The starting design is an antibody Fv that sits against strands of a DUF2507 domain-containing protein from Brothochrix, with both its heavy and light chains in contact. Every structure and binding effect described here is a computational prediction, not a measurement.

Target: MTDTMTSPSPQLGYELMRHFVLPDILGEESHSLLYLLGKNLGRKFTFSSIPELQAFFIEAGWGGLNVKSESKDAIVFRLEGEPVKKAFALNAEHSFNLEAGFLASNFTSITGCYTEAAEEISKQRVSITVKWDRKESSTIV

Starting design: VH: QITLKESGPTLVKPTQTLTLTCTFSGFSLDDDIVYVSWIRQPPGKALEWLASIFFSDRTEYNPSLKSRLTVTKDTSKNQVVLTMTNMDPVDTATYYCARYGYKAFDYWGQGTLVTVSS VL: DIQMTQSPSSLSTSVGDRVTITCRASQDIGSYLAWYQQKPGKAPKLLIYDADTLHSGVASRFSGSGSGTDFTFTISSLQPEDVATYFCQQDLTNYYTFGQGTKLEIK

In silico complex, binder last:
């Protein structure tokens, strides 16, 4: 019985697929295609709250998803942790558009509004801004 | 253009509740991706973050002080209100409200010194 | 809780000198670090965010560097108006913590 060591995990397999195989398949359109793939994935795995999304990010090995700031029609997440550090260690040009598309799709469901998301990467820091289009054109406050 | 200003009592007795108001202008918690925080500085000591409040009324509190802190806002008046219970002389400090932009605390109020003594 | 430790605690030097202040985080904070200047009786003023990015309107003699746990703040040529306390702030989490400050004086 393994005492302090865990059973073999598929982490290497995930890392090979996510960081090497998938970018090779997607080629030069990798960043925009990852976003569309993330949206499709978010339609298959849909959640109703930020805590559920945060838990899913941990379970998926995507990192810690933390709310940094918000407005009436936007929310800014920071994506942090060992998965982020590893991704940049393997590829300084790594894109988190898969995660962005996943959030965009889930926030379309949560808000009921057309939603897009954008990554911002600076010096291995990852922020994802999720912004939805409020369609209250006739509302006067 | 962007300003924040703290107001409230400057002298409080031990065990009393402190209420401070931050009045701001030049930005909107609704429309801008920003939030307001309370940060204090005891004389000659480091700054200590106390609490933050967001557009949605979501709040975050310094865990060591959470049981004593409440932050609320009044969007119609551009105000954020800090309430801190059971004041003690060690809570003597200058209390600031500050705006967090996307990257840092880019605008600060001038601060208000609150002295806690019997 | 992420502790921020600055060195030195105080520094006295001459106009025109290069000033170096360090900040160490108790854990890896990436580049999530800001530097502030605080003159006596005044509120803090943001100088640098993201470890090395100069805030708008800040003089070019100020600079920052580092990542992970070790960060450096530099004034390339000290000016009389730079007399202040300088401190770092980790920005990794929304539970902000600050360095204890470095008091800078002119001889």

Numbering runs sequentially along each chain and follows no antibody scheme. The heavy chain mainly covers the target's stretch from Val67 to Lys72. The light chain faces a positively charged surface, where its aspartates pair with target Lys68, Arg78, Lys85, Lys123 and Arg125.

## Light-chain position 91

Does light-chain Asp91Thr cost us anything in binding? Yes, predicted binding falls sharply.

In CDR-L3, Asp91 forms salt bridges with target Lys68 and Arg78, plus a backbone hydrogen bond to Arg78. Threonine is uncharged, so the likely cause is that these basic residues lose a partner, though the mutant cannot be placed reliably on the target. The starting design stays.

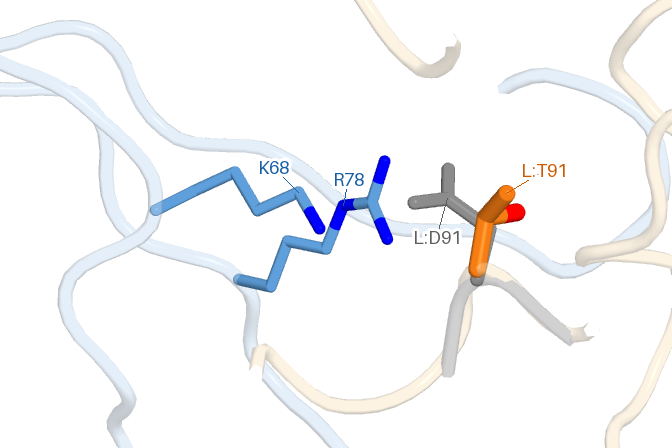
Light-chain Asp91Thr is laid onto the earlier pose by target Lys68 and Arg78, with the old side chain gray, the new one orange and target residues blue. Only one of the repeated predictions is pictured each time, with dashes for its possible hydrogen bonds; some don't hold up in repeat predictions, and the text doesn't count them.

## Heavy-chain 55 and light-chain 31

Does heavy-chain Phe55Leu + light-chain Ser31Gly improve binding, or is it a liability? It is predicted to be a serious liability.

Phe55 in CDR-H2 rests against target Ser71 and Lys72, while Ser31 in CDR-L1 only grazes target Lys123 and Arg125. Leucine may be a poor replacement for the flat ring, but the mutant has no dependable structure and does not separate the substitutions. The pair is dropped.

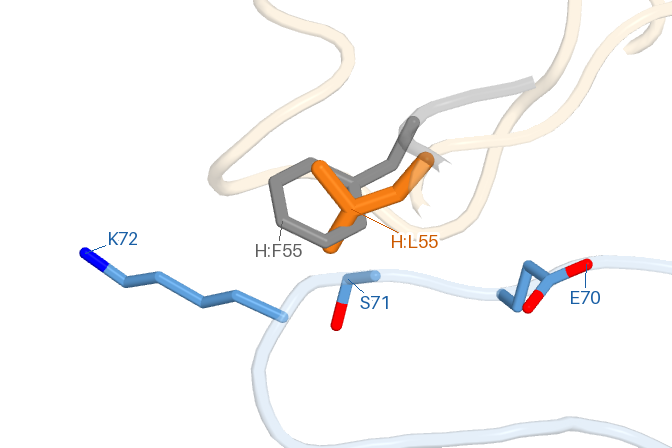
Heavy-chain Phe55Leu is shown with target Glu70, Ser71 and Lys72.

## Light-chain position 94

How should light-chain Asn94Ile rank against the starting design? Far below it in predicted binding.

Asn94 in CDR-L3 hydrogen-bonds to target Lys68 and the backbone of target Val67. The mutant's placement is uncertain, but isoleucine's side chain cannot make such bonds, which probably explains the loss. Asparagine stays.

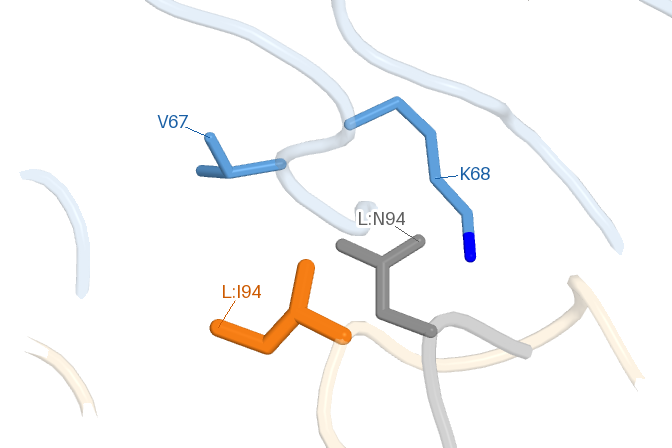
Light-chain Asn94Ile is shown with target Val67 and Lys68.

## Light-chain positions 31 and 50

Does light-chain Ser31Gly + Asp50Tyr cost any binding? No, it gains predicted binding and becomes the best design so far.

In CDR-L2, Asp50 lies against target Arg125 and forms a salt bridge with it. Tyr50 gives up the charge pairing but keeps the packing, extends it to target Ser122 and adds a backbone hydrogen bond to Arg125. Gly31 merely brushes Arg125. Elsewhere, heavy-chain Val34 gains a backbone hydrogen bond to target Ser69, and heavy-chain Lys103 is no longer close to the like charge of Arg125.

Neither substitution can take sole credit. Since Gly31 is tolerated here, however, heavy-chain Phe55Leu looks the likelier cause of the earlier pair's loss.

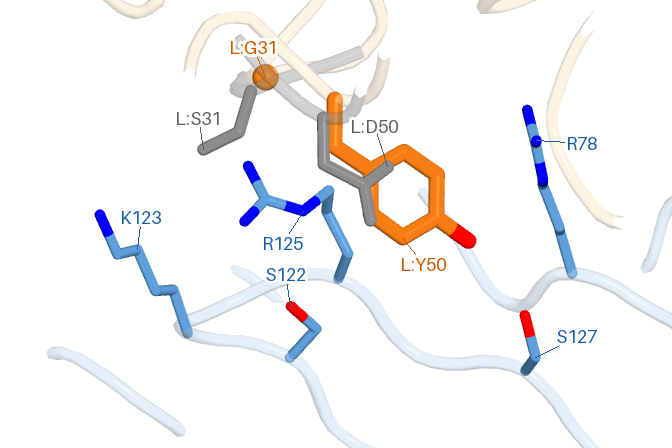
Light-chain Ser31Gly + Asp50Tyr is shown with target Ser122, Lys123 and Arg125.

## Heavy-chain 55 and light-chain 50

Is heavy-chain Phe55Tyr + light-chain Tyr50Asp an improvement or a liability? Neither: predicted binding is about the same.

Tyr55 keeps a ring against target Ser71 and Lys72. Asp50 recovers its salt bridge with target Arg125, while losing the backbone hydrogen bond and the contact with target Ser122. Heavy-chain Phe54 also gains contact with target Ser69. These exchanges may be minor or may cancel, and the pair is not kept.

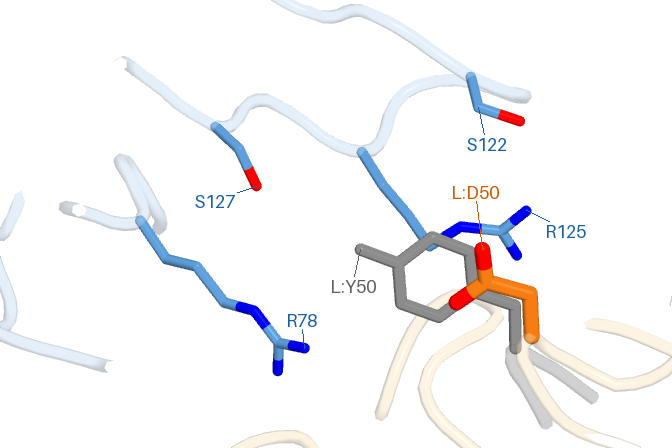
Light-chain Tyr50Asp is shown with target Ser122 and Arg125.

## Light-chain positions 32 and 96

Where does light-chain Tyr32Ser + Tyr96Trp rank against the best design so far? Far below it in computed binding.

Tyr32 in CDR-L1 lies against target Arg78 and Arg125 and hydrogen-bonds to the backbone of target Val126. Serine offers only a hydrogen bond to Arg78. In CDR-L3, Tyr96 hydrogen-bonds to target Lys68, which tryptophan scarcely reaches.

Other contacts shift too: heavy-chain Tyr100 moves its hydrogen bond from Arg78 to Lys68, and heavy-chain Lys103 loses its salt bridge with target Glu120. Either substitution could be upsetting the fit, and both tyrosines stay.

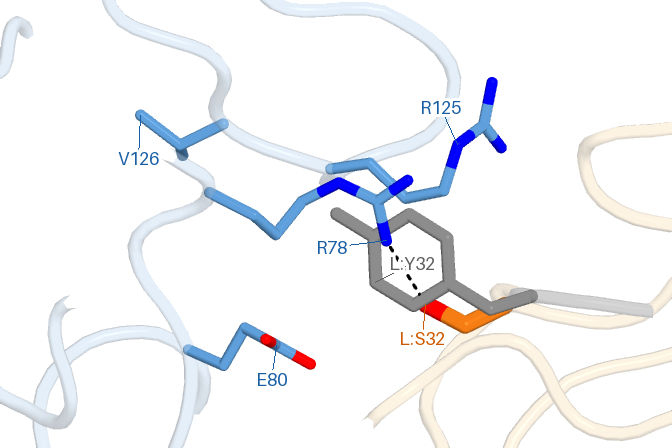
Light-chain Tyr32Ser is shown with target Arg78, Arg125 and Val126.

## Heavy-chain positions 31 and 102

Does heavy-chain Asp31Gln + Tyr102His cost us anything? Yes, a large loss of binding is predicted.

Asp31 in CDR-H1 forms a salt bridge with target Lys72, and Tyr102 in CDR-H3 hydrogen-bonds to target Glu120. Glutamine removes the charge, and the shorter histidine may not reach its partner. No trustworthy pose emerges to show which matters more. Neither is kept.

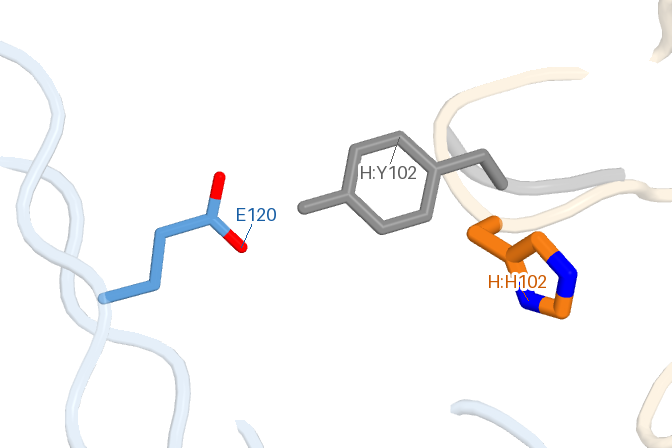
Heavy-chain Tyr102His is laid onto the earlier pose beside target Glu120.

## Heavy-chain 33 and light-chain 96

Does heavy-chain Ile33Arg + light-chain Tyr96Asp help binding or hurt it? It badly hurts predicted binding.

Ile33 in CDR-H1 nestles among target Ser69, Glu70, Ala74 and Val76, with a backbone hydrogen bond to Ser69. A long, charged arginine may not fit this partly hydrophobic patch. Asp96 could in principle attract target Lys68, but it is much shorter than the tyrosine that bonds to it. With no reliable placement for the mutant, both ideas remain inferences, and the pair is dropped.

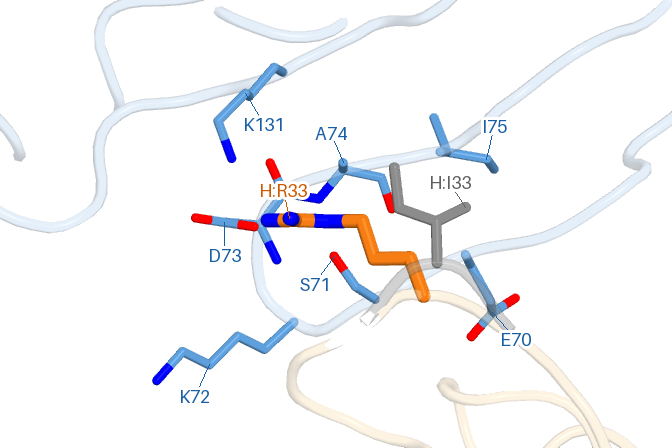
Heavy-chain Ile33Arg is laid onto the earlier pose near target Glu70, Ser71, Lys72 and Ala74.

## Heavy-chain 60 and light-chain 50

How should heavy-chain Glu60Tyr + light-chain Tyr50Asp rank? Above the best design so far in predicted binding, so both substitutions carry forward.

Glu60 in CDR-H2 has no lasting contact with the target, and Tyr60 only skims target Val67. Heavy-chain Phe54, however, gains packing against target Val67, Lys68 and Ser69. Asp50 loses contact with target Ser122 but now combines a salt bridge, packing and a backbone hydrogen bond at target Arg125. Heavy-chain Lys103 loses its salt bridge with target Glu120.

Tyr60 may help indirectly by settling Phe54, though its effect is not isolated.

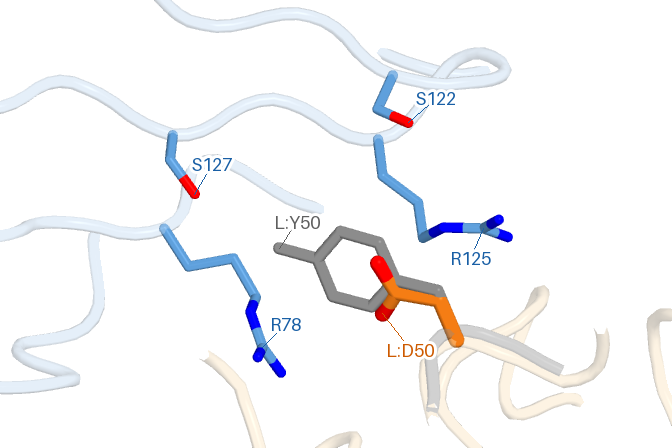
Light-chain Tyr50Asp is shown with target Arg78, Ser122 and Arg125.

## Heavy-chain position 54

Is there a cost to heavy-chain Phe54Tyr? No, predicted binding holds about level.

Phe54 lies along the target strand from Val67 to Glu70. Tyrosine gives up the Val67 contact and adds a hydrogen bond to the backbone of target Lys68, apparently an even trade. Phenylalanine stays.

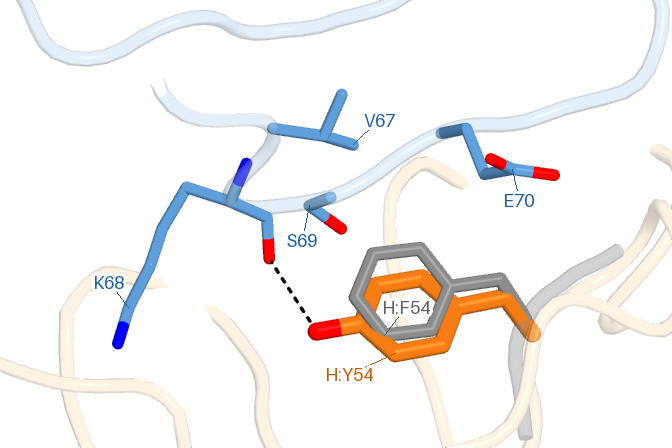
Heavy-chain Phe54Tyr is shown with target Val67, Lys68, Ser69 and Glu70.

## Light-chain positions 32 and 52

Does light-chain Tyr32Glu + Asp52Glu improve binding, or is it a liability? It is computed to be a major liability.

Tyr32 covers target Arg78 and Arg125, and Asp52 in CDR-L2 forms a salt bridge with target Lys123. Although glutamates complement these charges, the mutant finds no convincing pose and is dropped. Both mutants lacking Tyr32 fare badly, which suggests its ring matters, but each carries another substitution.

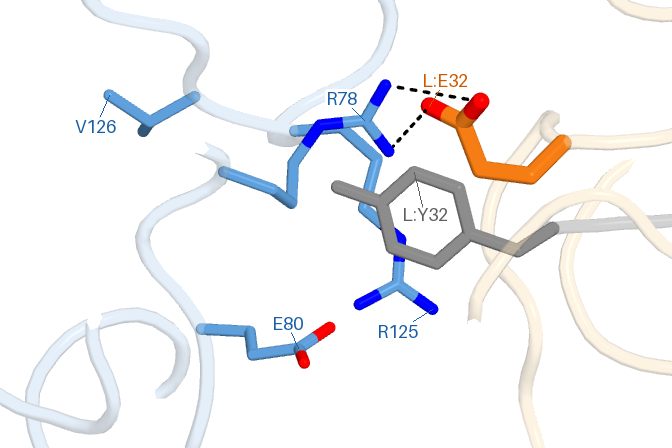
Light-chain Tyr32Glu is shown with target Arg78, Glu80 and Arg125.

## Heavy-chain position 35

How does heavy-chain Tyr35Val rank against the best design so far? Above it in predicted binding, and it is carried forward.

Both side chains at this CDR-H1 position rest against target Ser69, and light-chain Asp50 loses its backbone hydrogen bond to target Arg125. The contacts therefore do not explain the gain. The compact valine may simply fit more easily.

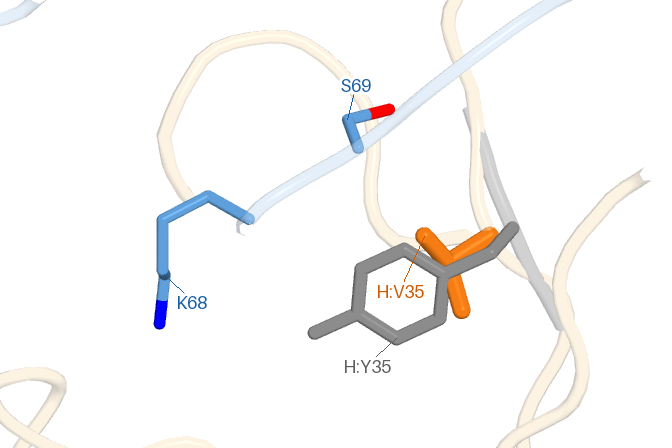
Heavy-chain Tyr35Val is shown with target Lys68 and Ser69.

## Light-chain position 92

Does light-chain Leu92Trp cost any binding? No, modelled binding is about unchanged.

Leu92 in CDR-L3 makes a backbone hydrogen bond to target Arg78. Tryptophan instead makes glancing contact with target Asn66, Arg78 and Glu80, while heavy-chain Tyr102 gains packing against target Val76. The extra bulk seems to bring no net benefit, and leucine stays.

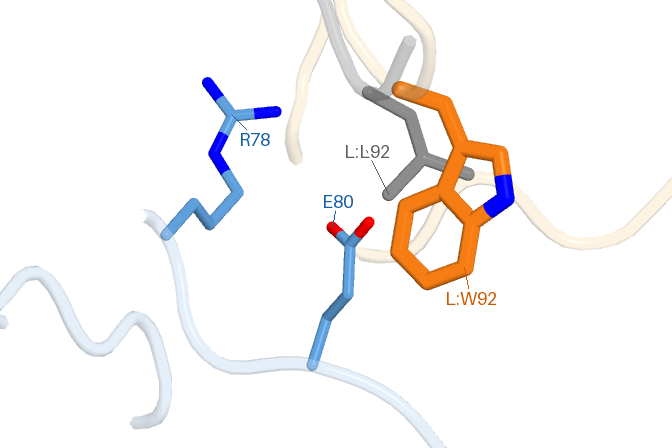
Light-chain Leu92Trp is shown with target Arg78 and Glu80.

## Light-chain position 31

Is light-chain Gly31Ser a help or a liability? Neither: it is predicted to be about neutral.

Serine hydrogen-bonds to target Arg125, which glycine hardly contacts, but heavy-chain Lys103 again comes near that arginine's like charge. The effects may offset each other, and glycine stays.

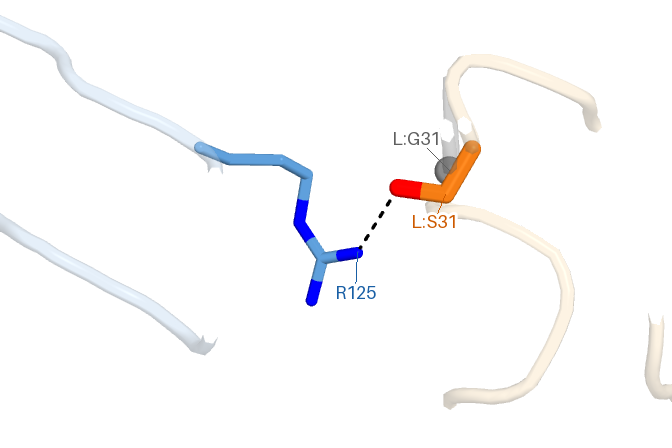
Light-chain Gly31Ser is shown with target Arg125.

## What the target wants

The best design overall carries heavy-chain Tyr35Val + Glu60Tyr and light-chain Ser31Gly. It ranks far above the start in predicted binding, and its interface is modelled with confidence.

Final design: VH: QITLKESGPTLVKPTQTLTLTCTFSGFSLDDDIVVVSWIRQPPGKALEWLASIFFSDRTYYNPSLKSRLTVTKDTSKNQVVLTMTNMDPVDTATYYCARYGYKAFDYWGQGTLVTVSS VL: DIQMTQSPSSLSTSVGDRVTITCRASQDIGGYLAWYQQKPGKAPKLLIYDADTLHSGVASRFSGSGSGTDFTFTISSLQPEDVATYFCQQDLTNYYTFGQGTKLEIK

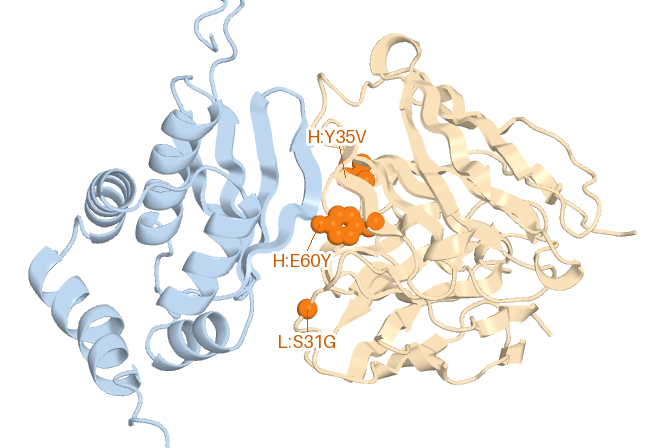
The final complex shows the target in pale blue and the binder in pale orange, with side chains that differ from the start as orange spheres.

On the light chain, the predictions favor acidic and hydrogen-bonding side chains facing the target's basic surface. The clearest cases are Asp91, paired with target Lys68 and Arg78, and Asn94, bonded to target Val67 and Lys68. Tyr32 and Tyr96 appear important too, on the evidence of paired substitutions. Aspartates at 28, 50 and 52 meet target Lys85, Arg125 and Lys123 respectively, although position 50 also accepts tyrosine. Position 31 takes glycine or serine.

On the heavy chain, they favor close packing along target Val67 to Lys72: isoleucine at 33, valine over tyrosine at 35, aromatic rings at 54 and 55, and possibly tyrosine at 60. Polar contacts surround this patch, with heavy-chain Asp31 meeting target Lys72, Ser56 and Arg58 meeting target Glu70, and Tyr102 meeting target Glu120.

The predictions argue most directly against removing the charge at light-chain 91 or the polar side chain at light-chain 94. More tentatively, they disfavor losing the rings at light-chain 32 and heavy-chain 55, or replacing well-packed residues with charged ones, even where an opposite charge lies nearby.